# Fitting a helical minibinder to ribosomal protein bS6

The site on the small ribosomal subunit protein bS6 from Actinomycetota poses a problem of mixed chemistry. Its strands and loops display aliphatic and aromatic side chains among charged ones, so a binder must cover nonpolar surface while leaving nearby charges either paired or in water.

Target sequence: MRKYEVMVIIDSDVDERQVPALVEKHLETITKGGGTVDNNDLWGRRRLAYDINKKSEGIYAVLRITAEPAVVQEMDRLMGIDEAIVRTKVLRVEEPKKSKDKDKDSKESKAVKSED

Starting binder, 76 residues: GEEEEEEEEAEEAMLESALNLIARLPSFLEAGGSERRARRIYRRRRRRLLRRGFPRVARIFRLMFYDLLDQAEAAQ

In silico complex, binder last:
Amino acid sequence: MRKYEVMVIIDSDVDERQVPALVEKHLETITKGGGTVDNNDLWGRRRLAYDINKKSEGIYAVLRITAEPAVVQEMDRLMGIDEAIVRTKVLRVEEPKKSKDKDKDSKESKAVKSED
Amino acid sequence: GEEEEEEEEAEEAMLESALNLIARLPSFLEAGGSERRARRIYRRRRRRLLRRGFPRVARIFRLMFYDLLDQAEAAQ
């Protein structure tokens, strides 16, 4: 299993009181797939950093998840067809390198799976 | 308490600063600014957020930045 961080931007026309249930609905894909929800961080209504569908506001949620890659992919796919969700971004969390595979020579090179 | 309120206010200020930074990146890239410079600006800010004790903000900032890069690549 891998750790993921997922940003979800929900349509600003959605009632904020319904956002927790909307997010939890999608998180069921994670738990049914054998993963865990490490954190469900609701940031609320915010100004978008850039316009999406000509809207300047959205409702942000940040999810921290431990799951198989395919399970996260399926959740992201389902979110992509949900009309209430205008954008998602999925990033894998870089974990500290395991000492067994580390070498000082290889350590000097940047880790290949980080998007930092 | 008052310490918690001050910490929340600082966190909100860091989020607003990060949103303002991200908001300027599309115009910077459209005007011919380099992605390498954008990544340097991002890395410097994210490191500062982590060092100052704002990991929650650093997390959403990273997500916003890479989502912006995807959007910029799709527009080309």

The binder approaches with helices 1 and 3. Helix 1 runs past the target's Trp43, Arg46, Arg47, Ala49 and Tyr50, while helix 3 crosses the strands bearing the target's Met7, Val62 and Leu91. All structures and binding outcomes here are computed predictions, not measurements. Each round makes one substitution in the current lead, the best design so far, and is judged against it.

## Round 1: L63S

Does binding to the target get worse or better with L63S?

Result: Far worse, the prediction says. In helix 3, the binder's Leu63 nestles among the target's Glu5, Val6, Met7, Val62, Lys89 and Leu91. With serine, the binder cannot be placed reliably, so its new contacts are unknown. A small polar side chain probably cannot replace leucine's nonpolar bulk. The starting design remains the current lead.

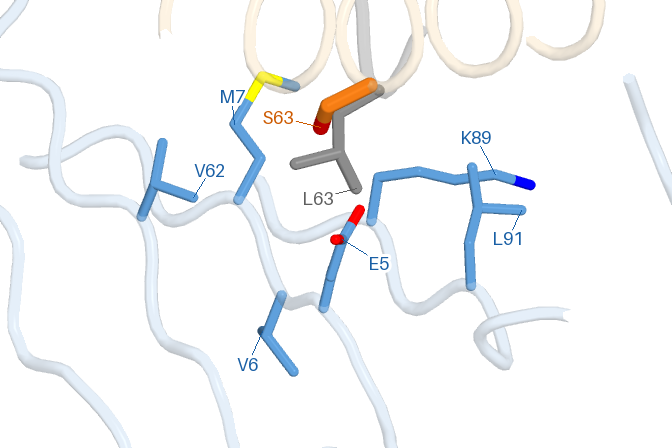
L63S overlaid on the earlier design's pose, with the old side chain gray, the new one orange, and target residues including Met7, Val62 and Leu91 blue. Each close-up shows one of several predicted models, with close polar atoms joined by dashes; only those that persist from model to model count as bonds in the text.

## Round 2: Q71E

Should I prioritize Q71E when choosing which binders to make?

Result: No particular reason; predicted binding is about the same. Glutamate keeps the glutamine's contact with the target's Tyr50 and adds a salt bridge to its Arg87. Meanwhile, the binder's Arg62 loses a hydrogen bond to the backbone of target Arg92. These changes may offset each other. Glutamine stays.

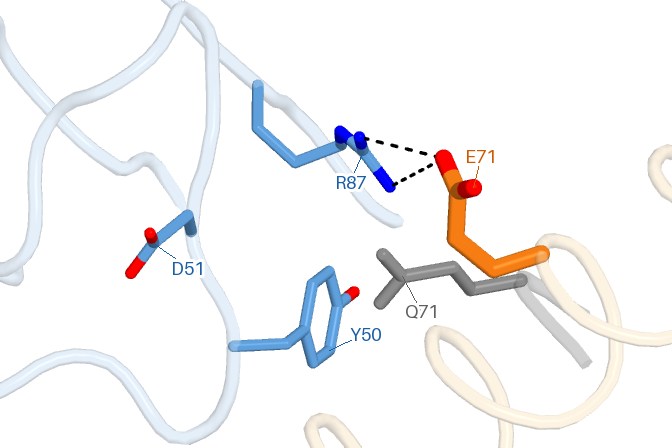
Q71E with target residues Tyr50, Asp51 and Arg87.

## Round 3: A23G

Is binding to the target preserved in the A23G variant?

Result: Yes, essentially preserved in the model. The binder's Ala23 rests against the target's Ala49, which glycine only grazes. That small methyl contact appears to contribute little. The current lead is unchanged.

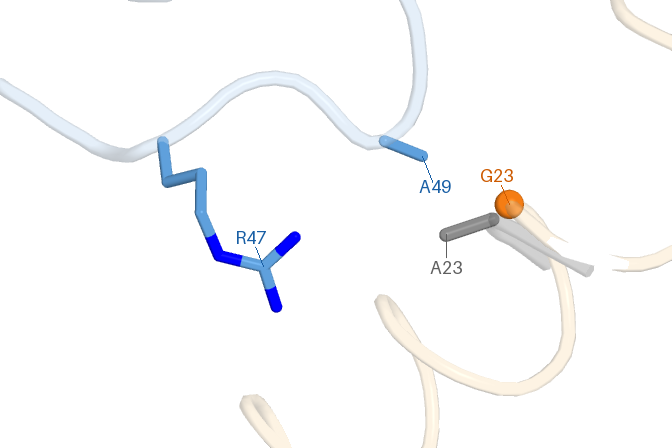
A23G with target residues Arg47 and Ala49.

## Round 4: L15F

Does L15F make binding worse or better?

Result: Better, by prediction. Leucine at this helix 1 position lies against the target's Trp43 and Arg46; phenylalanine keeps both and also reaches its Tyr60. Elsewhere, binder Leu19 picks up target Leu48, and binder Met64 shifts from target Tyr60 to Met7. A broad aromatic ring plausibly suits the flat groups of tryptophan and arginine better than a branched chain does. L15F is carried forward.

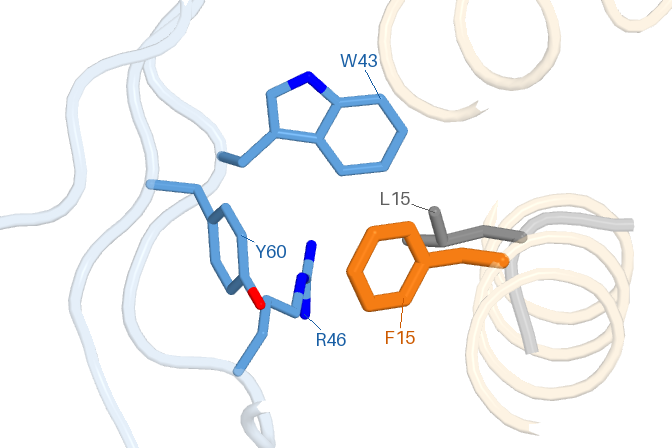
L15F with target residues Trp43, Arg46 and Tyr60.

## Round 5: L63I

Does L63I deserve priority among the binders to make?

Result: Not especially; computed binding hardly changes. Isoleucine retains contact with the target's Glu5, Met7, Lys89 and Leu91 but gives up Val6 and Val62. The binder's Asp67 also loses its hydrogen bond to target Tyr50. Set beside serine, this suggests that nonpolar bulk matters more than exact shape. Leucine stays.

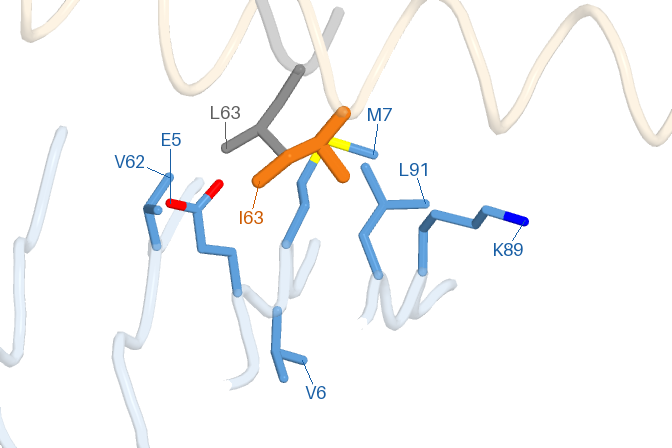
L63I among target residues including Met7, Val62, Lys89 and Leu91.

## Round 6: E16K

Is binding preserved with E16K?

Result: Yes, it is predicted to hold. The binder's Glu16 forms a salt bridge with the target's Arg47, whereas lysine finds no lasting partner. Hydrogen bonds from binder Asn20 to target Arg47 and from binder Gln71 to target Tyr50 also disappear. These polar links may be worth little because water competes for them. The substitution is not kept.

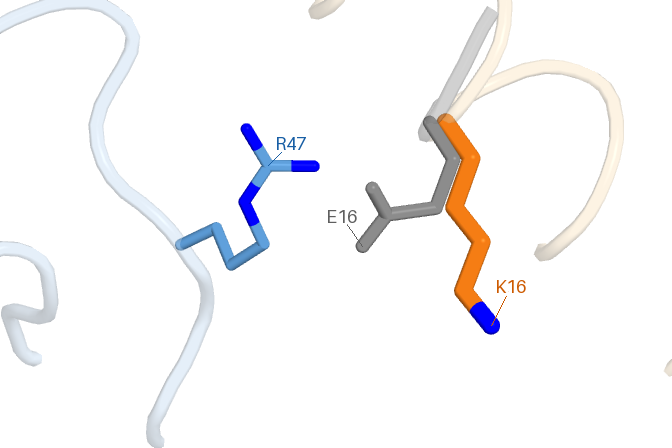
E16K with target residue Arg47.

## Round 7: E12D

Is binding worse or better in the E12D variant?

Result: Most likely neither, as modelled. Aspartate is one carbon shorter than glutamate yet maintains the salt bridge to the target's Arg46, so the extra reach seems unnecessary. The current lead keeps Glu12.

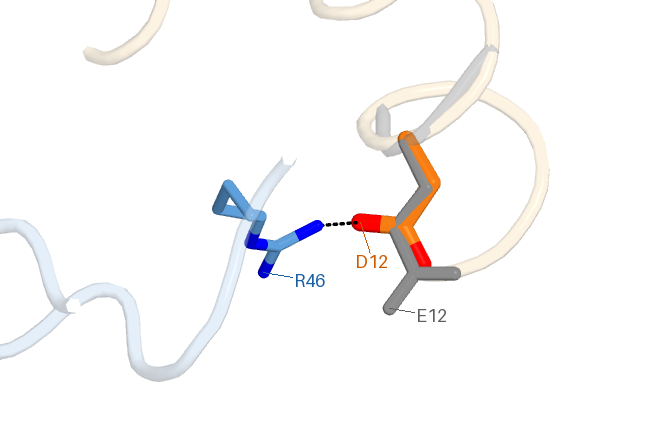
E12D with target residue Arg46.

## Round 8: R59I

Should I prioritize R59I?

Result: No particular reason; expected binding is much the same. The binder's Arg59 lies along the target's Glu5, Val62 and Arg64, pairing with the glutamate but sitting close to the like charge of Arg64. Isoleucine contacts only Glu5. Removing an attraction and a repulsion together may leave the balance even. Arginine stays.

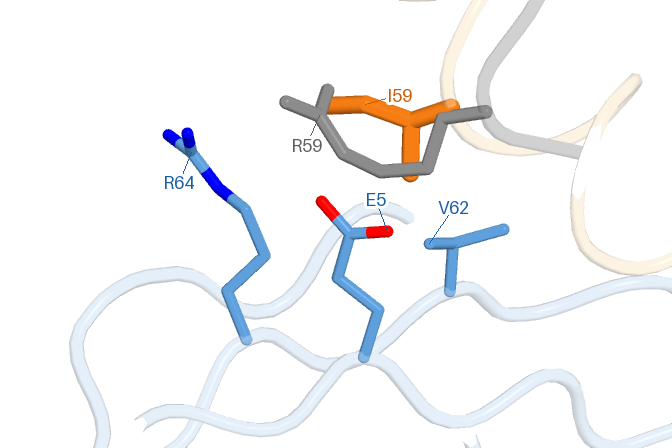
R59I with target residues Glu5, Val62 and Arg64.

## Round 9: E16L

Does the E16L variant preserve binding?

Result: Yes, essentially, according to the prediction. Leucine replaces the salt bridge to the target's Arg47 with only a glancing contact. Together with E16K, this suggests that binder position 16 does not need a negative charge. The current lead stands.

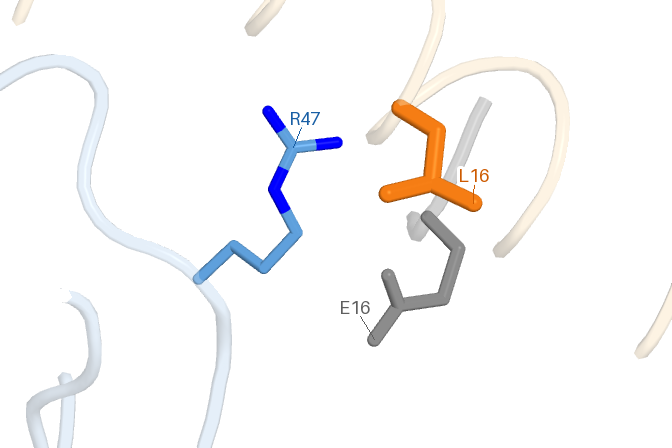
E16L with target residue Arg47.

## Round 10: E12I

Does binding get worse or better with E12I?

Result: Neither is predicted. Isoleucine gives up the salt bridge to the target's Arg46 and merely brushes that residue. Since glutamate, aspartate and isoleucine fare alike, this charge pair also looks dispensable. The substitution is not kept.

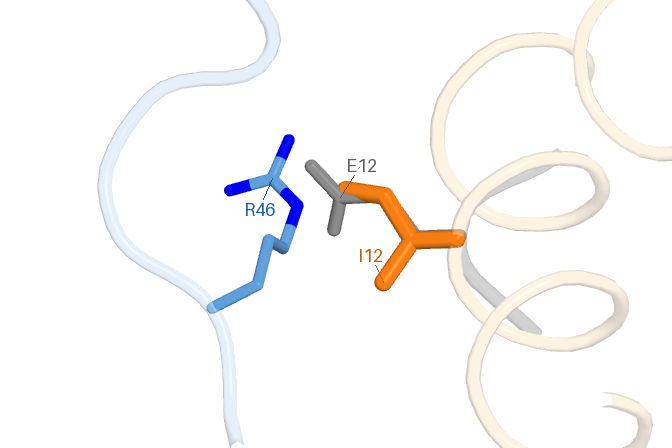
E12I with target residue Arg46.

## Round 11: Q71M

When choosing binders to make, should I favor Q71M?

Result: There is no clear reason to; modelled binding stays level. Methionine lies against the target's Tyr50 and Arg87, as glutamine does in the current lead, but lacks its hydrogen bond to the tyrosine. Binder position 71 seems tolerant of polar, acidic and nonpolar side chains. Glutamine stays.

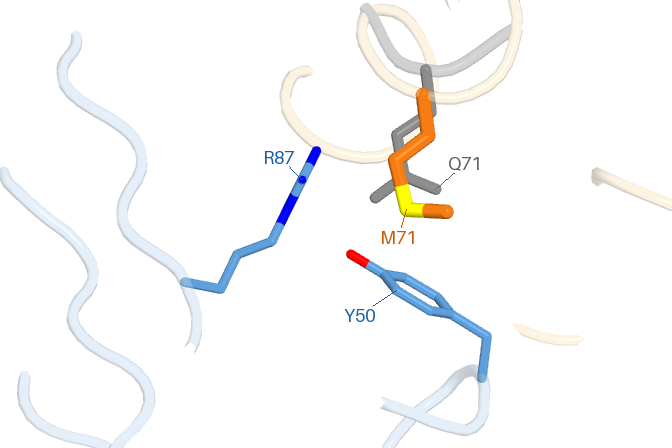
Q71M with target residues Tyr50 and Arg87.

## Round 12: L63V

Is binding to the target preserved in the L63V variant?

Result: No, predicted binding is reduced. Valine still meets the target's Met7, Lys89 and Leu91 but no longer reaches Glu5, Val6 or Val62. The binder's Met64 also parts from target Met7. Isoleucine is tolerated and is likewise branched near the backbone, so valine's smaller size is the likelier cause. The current lead keeps Leu63.

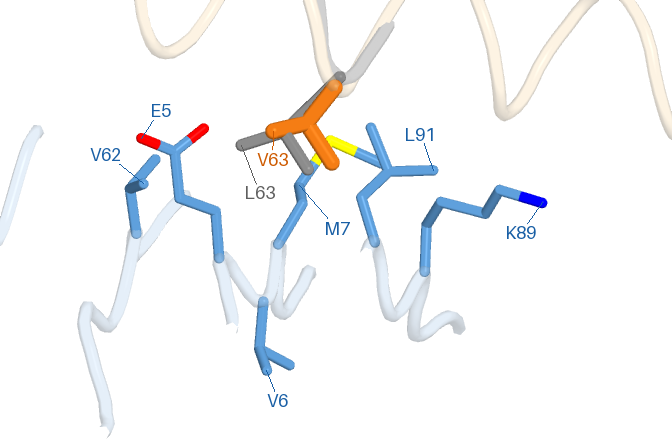
L63V among target residues including Glu5, Met7, Val62 and Leu91.

## Round 13: F15Y

Does F15Y make binding worse or better?

Result: Most likely neither, by computation. Tyrosine holds on to the target's Trp43 and Arg46 but loses Tyr60. Binder Leu19 leaves target Leu48, and binder Met64 returns from target Met7 to Tyr60. The contacts gained in round 4 thus vanish without evident cost, which points to the aromatic ring against Trp43 and Arg46 as the source of that gain. Phenylalanine stays.

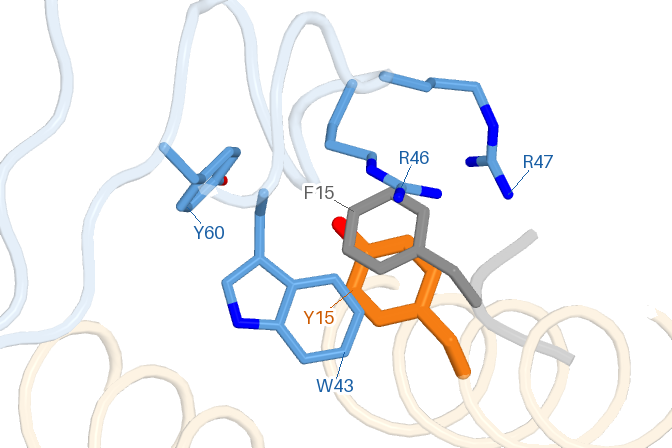
F15Y with target residues Trp43, Arg46, Arg47 and Tyr60.

## Round 14: P26H

Should I prioritize P26H when choosing which binders to make?

Result: Yes, prioritize it; predicted binding rises. The binder's Pro26 has no persistent contact with the target, whereas histidine settles against target Tyr50. Binder Gln71 loses both its packing and its hydrogen bond with that tyrosine. The new contact may explain the gain, but so may removing proline, which lacks the backbone NH used in helical hydrogen bonds. P26H joins L15F in the current lead.

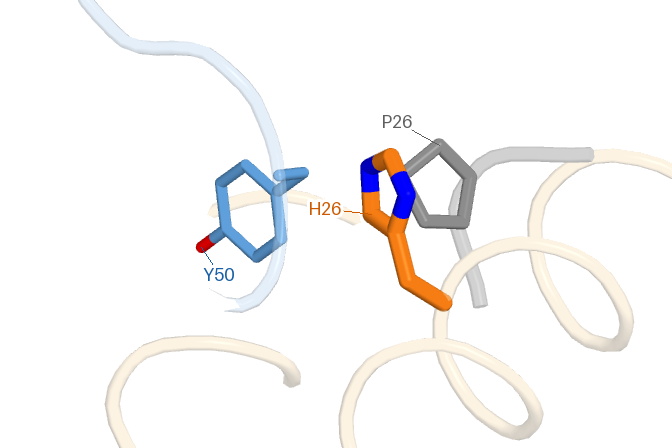
P26H with target residue Tyr50.

## Round 15: H26K

Is binding preserved with H26K?

Result: Yes, essentially preserved in the prediction. Lysine also leans on the target's Tyr50. Binder Phe15 gains contact with target Tyr60 and binder Asp70 pairs with target Lys113, while binder Ala23 loses target Ala49. A ring therefore seems unnecessary at position 26. Histidine and lysine both reach the tyrosine and both replace proline, so either explanation remains possible. Histidine stays.

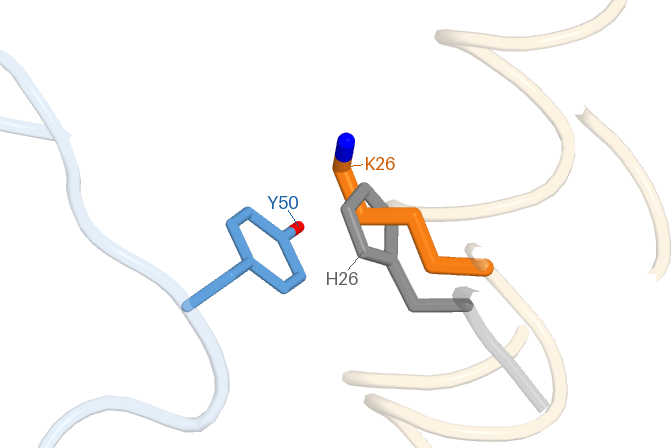
H26K with target residue Tyr50.

## Round 16: R62Q

Is binding worse or better in the R62Q variant?

Result: Neither, as far as the model shows. The binder's Arg62 forms salt bridges with the target's Glu5 and Asp105 and rests on its Leu91. Glutamine keeps only the leucine contact, suggesting that these charge pairs bring little net benefit. The current lead is unchanged.

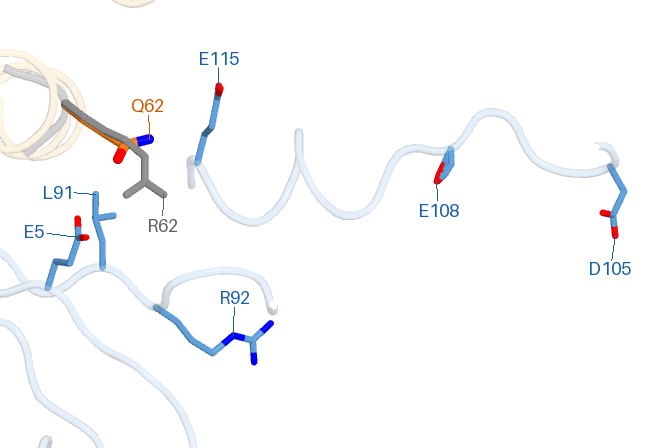
R62Q with target residues including Glu5, Leu91, Arg92 and Asp105.

## Round 17: F15Y

With His26 now in the binder, should I prioritize F15Y?

Result: No particular reason; predicted binding is about equal. Either ring lies against the target's Trp43 and Arg46, and the variant adds a hydrogen bond from binder Arg62 to the backbone of target Arg92. The tyrosine hydroxyl again appears neither to help nor to hinder. Phenylalanine stays.

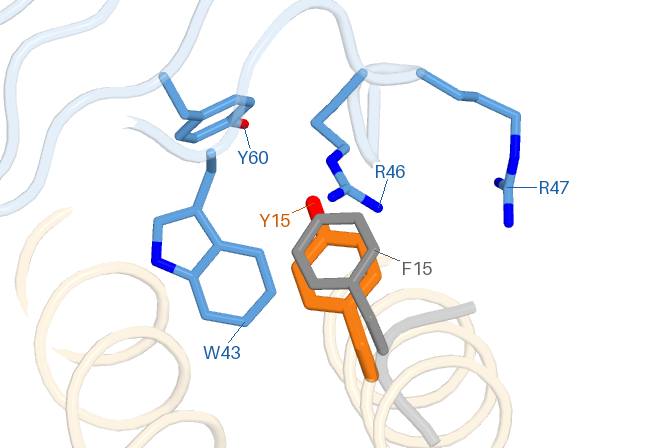
F15Y beside target residues Trp43, Arg46, Arg47 and Tyr60.

## Round 18: M64L

Does the M64L variant preserve binding?

Result: Yes, computed binding is essentially preserved. Leucine takes over methionine's contact with the target's Met7. Binder Phe15 gains target Tyr60, while binder Ala23 loses target Ala49. One nonpolar side chain seems able to stand in for another of similar size. The substitution is not kept.

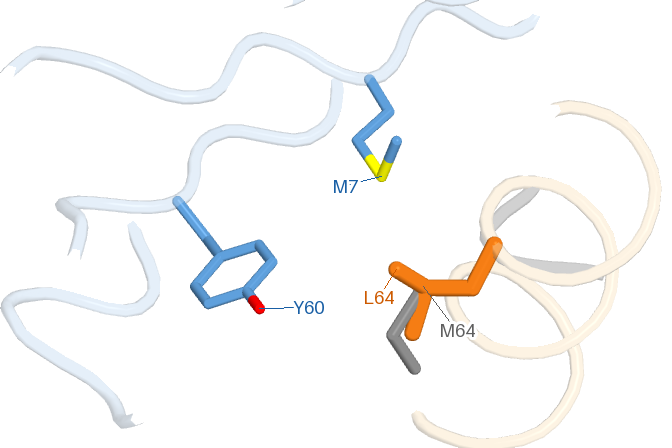
M64L with target residues Met7 and Tyr60.

## What this target wants from a binder

The best design overall is the round 14 lead, carrying L15F and P26H. It is predicted to bind far better than the starting design, and its interface is modelled with confidence.

Final sequence: GEEEEEEEEAEEAMFESALNLIARLHSFLEAGGSERRARRIYRRRRRRLLRRGFPRVARIFRLMFYDLLDQAEAAQ

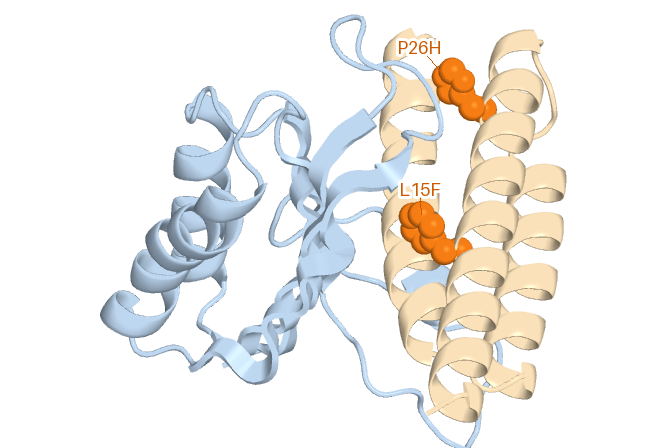
The whole final complex, with the target pale blue, the binder pale orange, and the side chains introduced by L15F and P26H as orange spheres.

The predictions favor a bulky aliphatic residue, leucine or isoleucine, at binder position 63, over the target's Met7, Lys89 and Leu91. At binder position 15 they favor an aromatic ring, phenylalanine or tyrosine, against the target's Trp43 and Arg46. At binder position 26 they favor a residue that fits a helix and reaches the target's Tyr50, as histidine and lysine do.

Binder positions 12, 16, 23, 59, 62, 64 and 71 tolerate the single substitutions tried, though combinations are untested. The binder's Arg56, Ile60 and Asp67 also sit in the interface but are never varied, so their importance is unknown.

The choices to avoid, on these predictions, are a smaller side chain at position 63, above all a small polar one, and a return to leucine at 15 or proline at 26. Covering the target's nonpolar and aromatic surface appears to matter more than adding or preserving any one of the salt bridges tested.